Q: The target is a phage tail assembly protein from Bacillota: MCLKPSGNKFKGGIERIMASEYLIEFKKPYTFESQEYKEIDLAGLESLTAKDLMDAEKQFAASGQVAAINEMSMGYVCIVAAKASKLPVEFFEKLPANEAIKVKNEVTGFFYL

The starting minibinder is: SSMLERLLRELREYARQLPPDQRARVEAIFAEFDRRKKALRERYAGDPDAYELEIESLLRQELREILRIFREALQ

Modelled complex:
């Protein structure tokens, strides 16, 4: 006889998986400012406002990077990811390239695709 | 992408507890993405770096499509 789950374990299990939807798992542990990171969470993308994006645009423009780069440049992506995760922009700028591309894919996929 | 593969494996197990109509929809999505994953492995067999980026993207798309149905089931 198969007992049907009560629903609490089903619901809790699904909610745990939903909480992982925006996690980016690093291939190798990443060390930043003497702390090791195996993953980061970009769920904060859902909470960004238009003001946050305007601030990111101002910060990108102020960095002296090429103004002709469209808003989906790696530099802009790092600023947006920093706002979403509450981590310094330098965290993202120093990621290995393969991990930085994963971040870019999440940010662009969230907002523009 | 071992995390995404684990999450999707867990969702396959949870899918057995879905109502019949929602279970059928989830199983159809799993079947379609299984076909796409096989095609991707064949396409990028000689380019493991490209494969890693492409499979990561495909698995996230699958996860989001499956979770949409599970969200309906929790409402």
């Amino acid at each position: 006889m198969c007992l049907k789950p009560s629903g609490n374990k089903f619901k809790g299990g699904i909610e745990r998986i939903m909480a992982s939807e925006y996690l980016i798992e690093f291939k190798k542990p990443y060390t930043f400012e003497s702390q090791e990171y195996k993953e980061i969470d970009l769920a904060g993308l859902e909470s960004l406002t238009a003001k946050d994006l305007m601030d990111a645009e101002k910060q990108f423009a102020a960095s002296g990077q090429v103004a002709a780069i469209n808003e989906m440049s790696m530099g802009y992506v790092c600023i947006v990811a920093a706002k979403a995760s509450k981590l310094p922009v330098e965290f993202f700028e120093k990621l290995p390239a393969n991990e930085a591309i994963k971040v870019k894919n999440e940010v662009t996929g969230f907002f523009y695709l | 992408s071992s995390m995404l593969e684990r999450l999707l494996r867990e969702l396959r197990e949870y899918a057995r507890q879905l109502p019949p109509d929602q279970r059928a929809r989830v199983e159809a999505i799993f079947a379609e993405f299984d076909r796409r994953k096989k095609a991707l492995r064949e396409r990028y067999a000689g380019d493991p770096d490209a494969y890693e980026l492409e499979i990561e993207s495909l698995l996230r798309q699958e996860l989001r499509e499956i979770l949409r149905i599970f969200r309906e089931a929790l409402q």

A: Every structure and binding outcome here comes from computation rather than measurement.

Q: The starting design is our template. Its L67, in helix 3, rests against target I17, M18 and E21. Is predicted binding preserved, improved or reduced following L67H?

A: Reduced. Histidine reaches the same residues, but its polar ring probably suits the greasy I17 and M18 less well than leucine does.

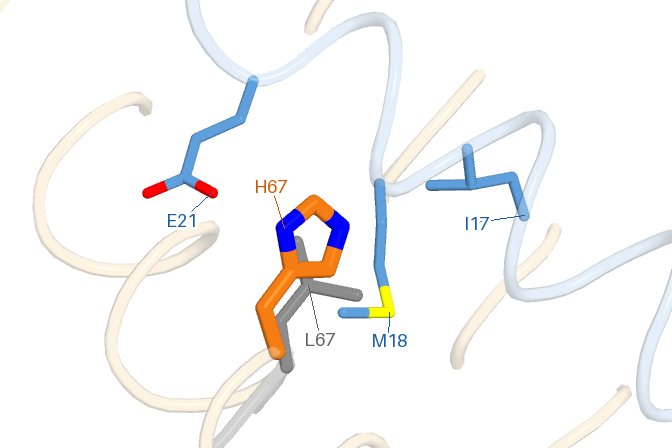
L67H beside target I17, M18 and E21, with the old side chain gray, the new one orange and the target's residues blue. In every panel, a dashed line is a polar contact in that particular model; some don't hold up in repeat predictions, and the text doesn't count them.

Q: Binder loop residue L18 grazes target F10. In helix 3, L53 meets target I101, and R60 forms a salt bridge with E106 and hydrogen bonds to the E21 and L23 backbone. Would L18D+L53F+R60N make a stronger or weaker predicted binder?

A: Weaker. D18 still grazes target F10 and F53 adds N98, but N60 only hydrogen-bonds to E106. Losing arginine's reach and charge may be the cost, though the changes aren't separated.

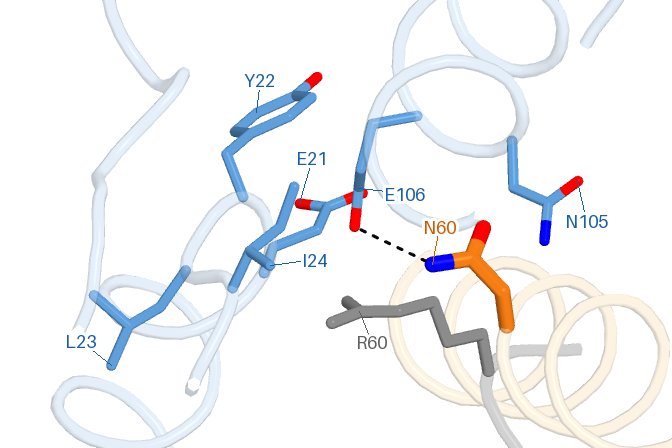
R60N near target E21, L23 and E106.

Q: Binder Y14, in helix 1, covers target F10, G13, I14 and I17. How does Y14I compare with the template in predicted affinity?

A: It matches closely. Isoleucine keeps all but I17, while binder L7 picks up target S20 and L18 settles against F10. A smaller hydrophobic side chain apparently suffices.

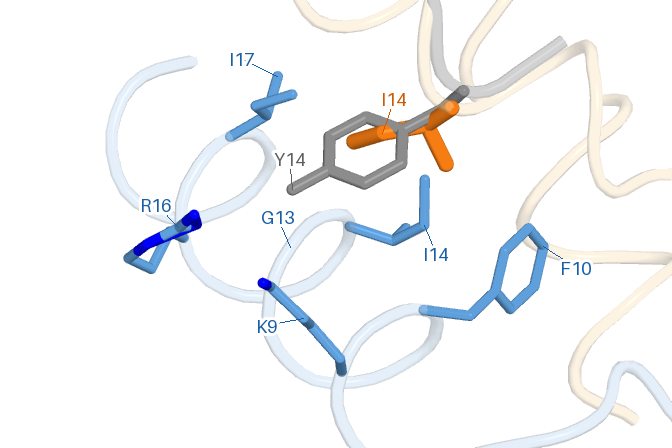
Y14I among target F10, G13, I14 and I17.

Q: Binder L11, in helix 1, touches target I17. In helix 3, F70 and L74 share target F10 and I14, with L74 also meeting K11. Say whether L11Y+F70H+L74I raises predicted binding.

A: It doesn't; it lowers it. Y11 adds target I14, but H70 loses F10, I74 has no lasting contact, and binder Y14 slips off I14 and I17. Together they probably disturb the cover over this hydrophobic patch.

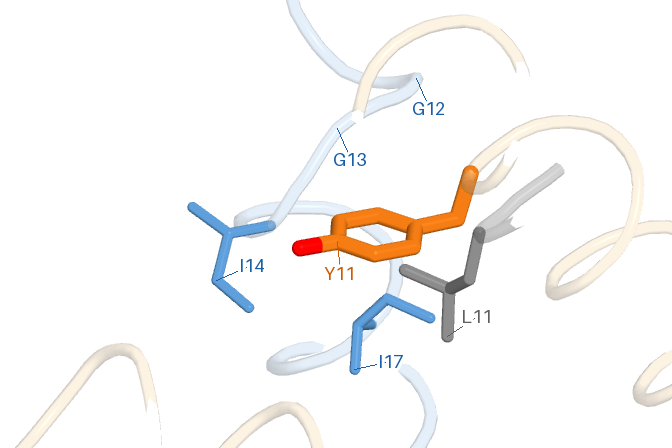
L11Y next to target I14 and I17.

Q: Binder M3, in helix 1, lies against target L23 and E25 and makes a backbone hydrogen bond to E25. Binder E65 and I69, in helix 3, lack steady contacts. Does predicted binding go down after M3R+E65Q+I69V?

A: No, it stays level. R3 gains a salt bridge to target E25 and hydrogen bonds to the S20 and L23 backbone, while Q65 and V69 stay uninvolved. Binder R64 loses its bridge to target E21, perhaps offsetting the gain.

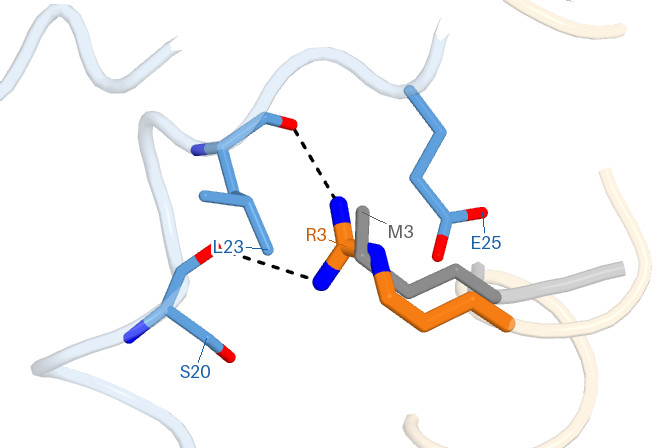
M3R beside target S20, L23 and E25.

Q: Besides binder M3 on target L23 and E25, Q17 in helix 1 touches target P5 and F10, and E56 in helix 3 touches K102. Would M3F+Q17E+E56D tighten or loosen the modelled grip?

A: Neither, likely. All keep their neighbors, though F3 lacks the backbone bond to target E25. Position 3 seems tolerant of different large side chains.

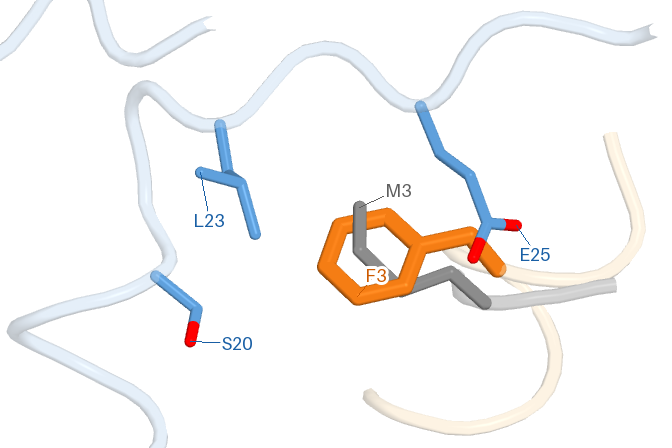
M3F against target L23 and E25.

Q: Binder F70 sits on target F10 and I14. Does F70L preserve, improve or reduce predicted binding?

A: It preserves it. Leucine keeps I14 and gives up F10, so an aromatic ring appears dispensable here.

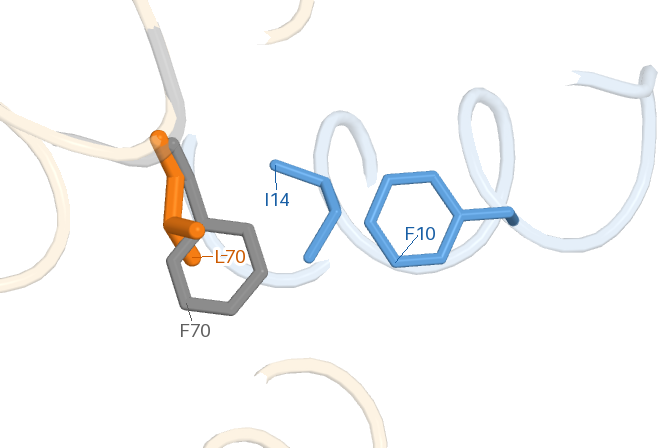
F70L with target F10 and I14.

Q: Binder R64, in helix 3, leans on target E21 and forms salt bridges with it and E106. With R64K, would you expect a stronger or weaker binder?

A: Stronger is the prediction, so it becomes the template. Lysine keeps those interactions, and binder L53 gains target N98. Its smaller charged tip may fit better between the glutamates, but the contacts hardly explain the gain.

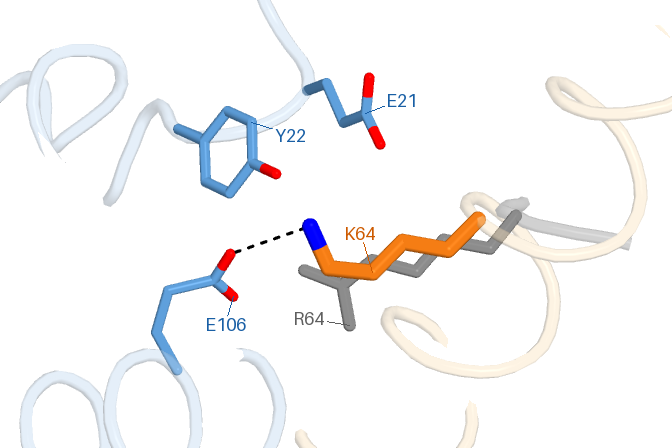
R64K between target E21 and E106.

Q: Binder E52, in helix 3, has no regular partner on the target. How does E52D compare with the template in computed affinity?

A: About the same, so it isn't kept. Aspartate forms a salt bridge with target K27, but such pairs may gain little over contact with water.

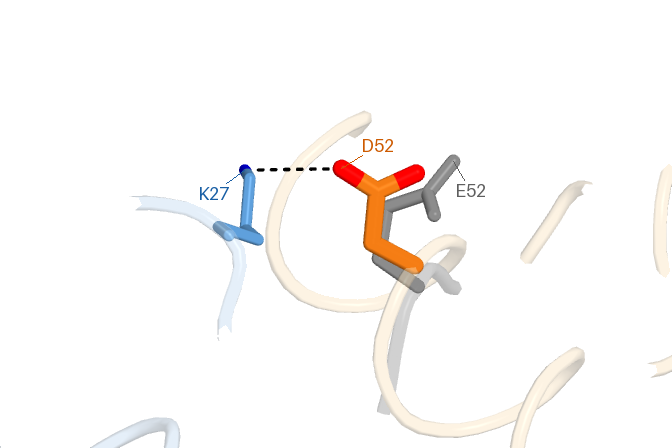
E52D near target K27.

Q: Binder L7, in helix 1, touches target I17, while E52 is unpartnered and E56 meets target K102. Does L7N+E52D+E56D raise predicted binding?

A: It does, and all three changes enter the template. N7 keeps target I17 and hydrogen-bonds to S20, D52 pairs with K27, and D56 stays on K102, though binder Y14 loses I17. Since E52D alone was level, the new hydrogen bond is a plausible contributor, but L7N is never tested by itself.

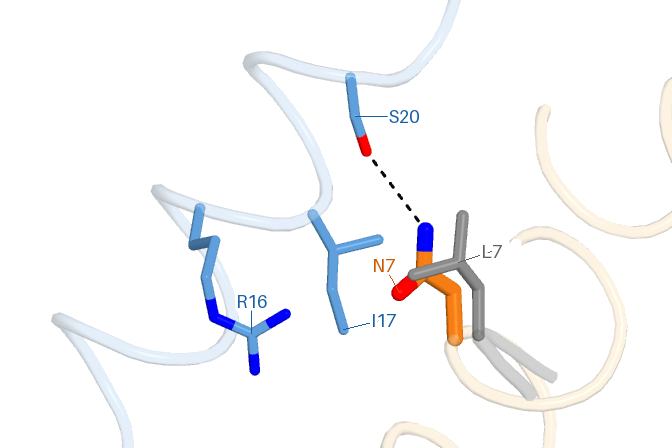
L7N beside target R16, I17 and S20.

Q: Binder Q22, in helix 2, lies away from the target. Does predicted binding fall after Q22H?

A: No, it holds level. Histidine makes no contact either, which probably explains the indifference.

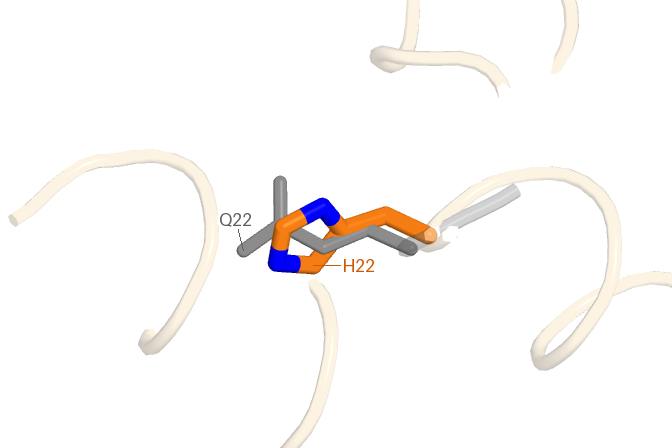
Q22H, with no target residue close enough to draw.

Q: Binder L11 touches target I17, L67 meets I17, M18 and E21, and L74 meets F10, K11 and I14. Would L11K+L67F+L74K tighten or loosen the predicted hold?

A: Loosen it greatly. The binder can't be placed reliably, so its new contacts are unknown. Lysines on a hydrophobic patch are a likely problem, and phenylalanine may crowd it, but no single change can be blamed.

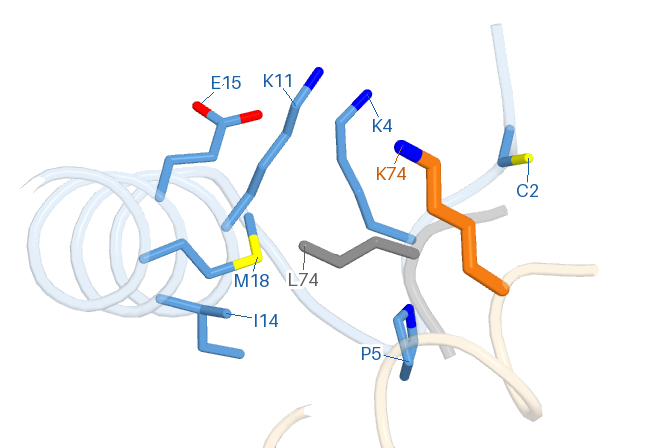
L74K, laid onto the template's pose, near target K11, I14 and M18.

Q: In helix 3, binder S57 just brushes target N105 and Q61 has no steady contact; neither does Y44 in helix 2. Is modelled binding preserved, improved or reduced by Y44F+S57W+Q61I?

A: Improved, and the template takes all three. W57 spreads across target N105, E106, G109 and L113, I61 grazes L113, and F44 stays clear. Glycine's lack of a side chain plausibly leaves room for the broad ring to bury more surface, although S57W isn't isolated.

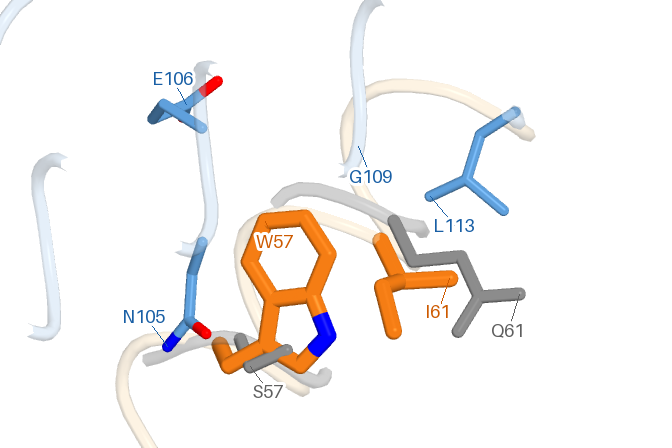
S57W and Q61I by target N105, E106, G109 and L113.

Q: Binder R60 now lies against target I24 and E106, with a salt bridge to E106 and a hydrogen bond to the L23 backbone. Is R60M a stronger or weaker predicted binder?

A: Weaker, so arginine stays. Methionine touches target N105 and E106 but forms neither bond, and binder N7 loses its hydrogen bond to S20. As the R60N mutant suggested, this site seems to need both length and positive charge.

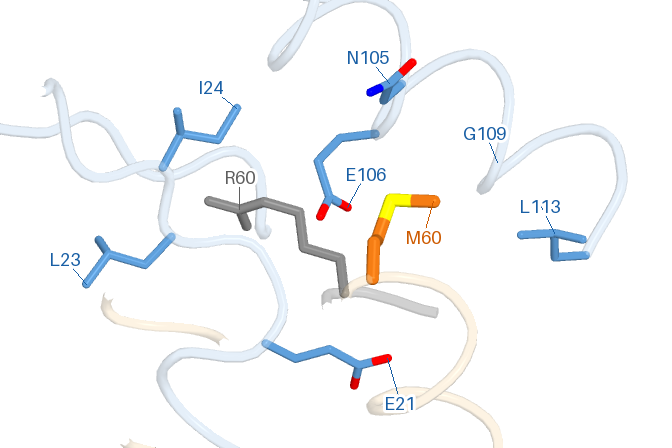
R60M among target L23, I24, N105 and E106.

Q: Binder S2, just before helix 1, skims target E25. How does S2D compare with the template in expected affinity?

A: They are close. D2 loses that contact and binder M3 loses its backbone bond to E25, suggesting this edge contributes little.

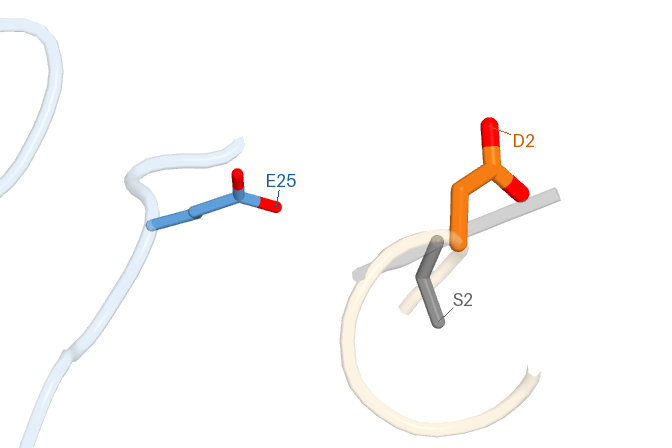
S2D near target E25.

Q: Binder L11 touches target I17, Q17 touches F10, and L63 in helix 3 lightly meets I17 and E21. Say whether L11R+Q17V+L63M raises predicted binding.

A: It doesn't; it lowers it sharply, leaving no trustworthy arrangement to inspect. As in the L11K mutant, a charge replaces leucine beside target I17, which is suspicious, though both mutants carry other changes.

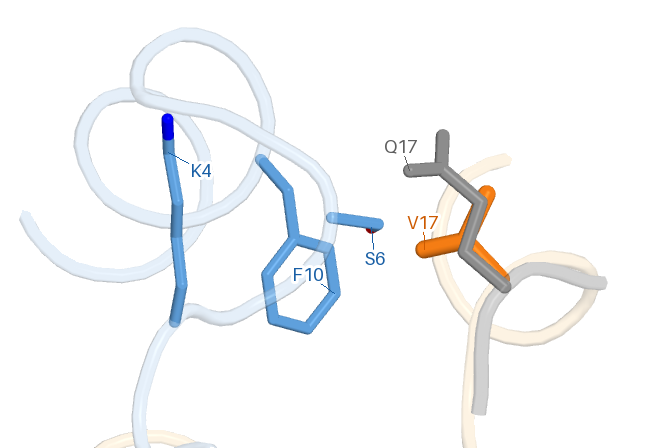
Q17V near target K4, S6 and F10.

Q: Which design comes out best overall?

A: The template carrying L7N+Y44F+E52D+E56D+S57W+Q61I+R64K, with a confidently modelled interface and far better predicted binding than the start: SSMLERNLRELREYARQLPPDQRARVEAIFAEFDRRKKALRERFAGDPDAYDLEIDWLLRIELKEILRIFREALQ

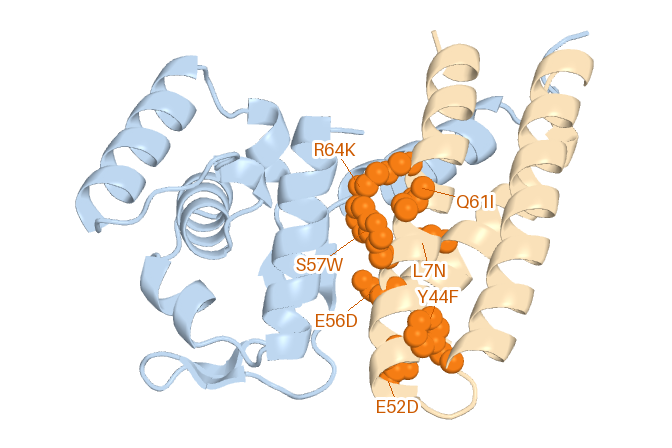
The final complex, with the target pale blue, the binder pale orange and side chains that differ from the start as orange spheres.

Q: What does this target want from a binder?

A: The predictions favor hydrophobic cover over target F10, I14, I17 and M18, supplied by binder L11, Y14, L67, F70 and L74. Positions 14 and 70 each tolerate a smaller hydrophobic side chain.

Beside that patch, they favor positive charge facing target E21 and E106: arginine at binder 60, which also reaches the target backbone, and lysine at 64, with R71 also pairing with E21. Tryptophan at 57 over target G109 and asparagine at 7 next to target S20 look useful, though each arrived with other changes.

Avoid histidine at 67, uncharged replacements at 60 and, more tentatively, charges at 11 or 74. Extra salt bridges from binder 3 or 52 bring no clear predicted gain by themselves.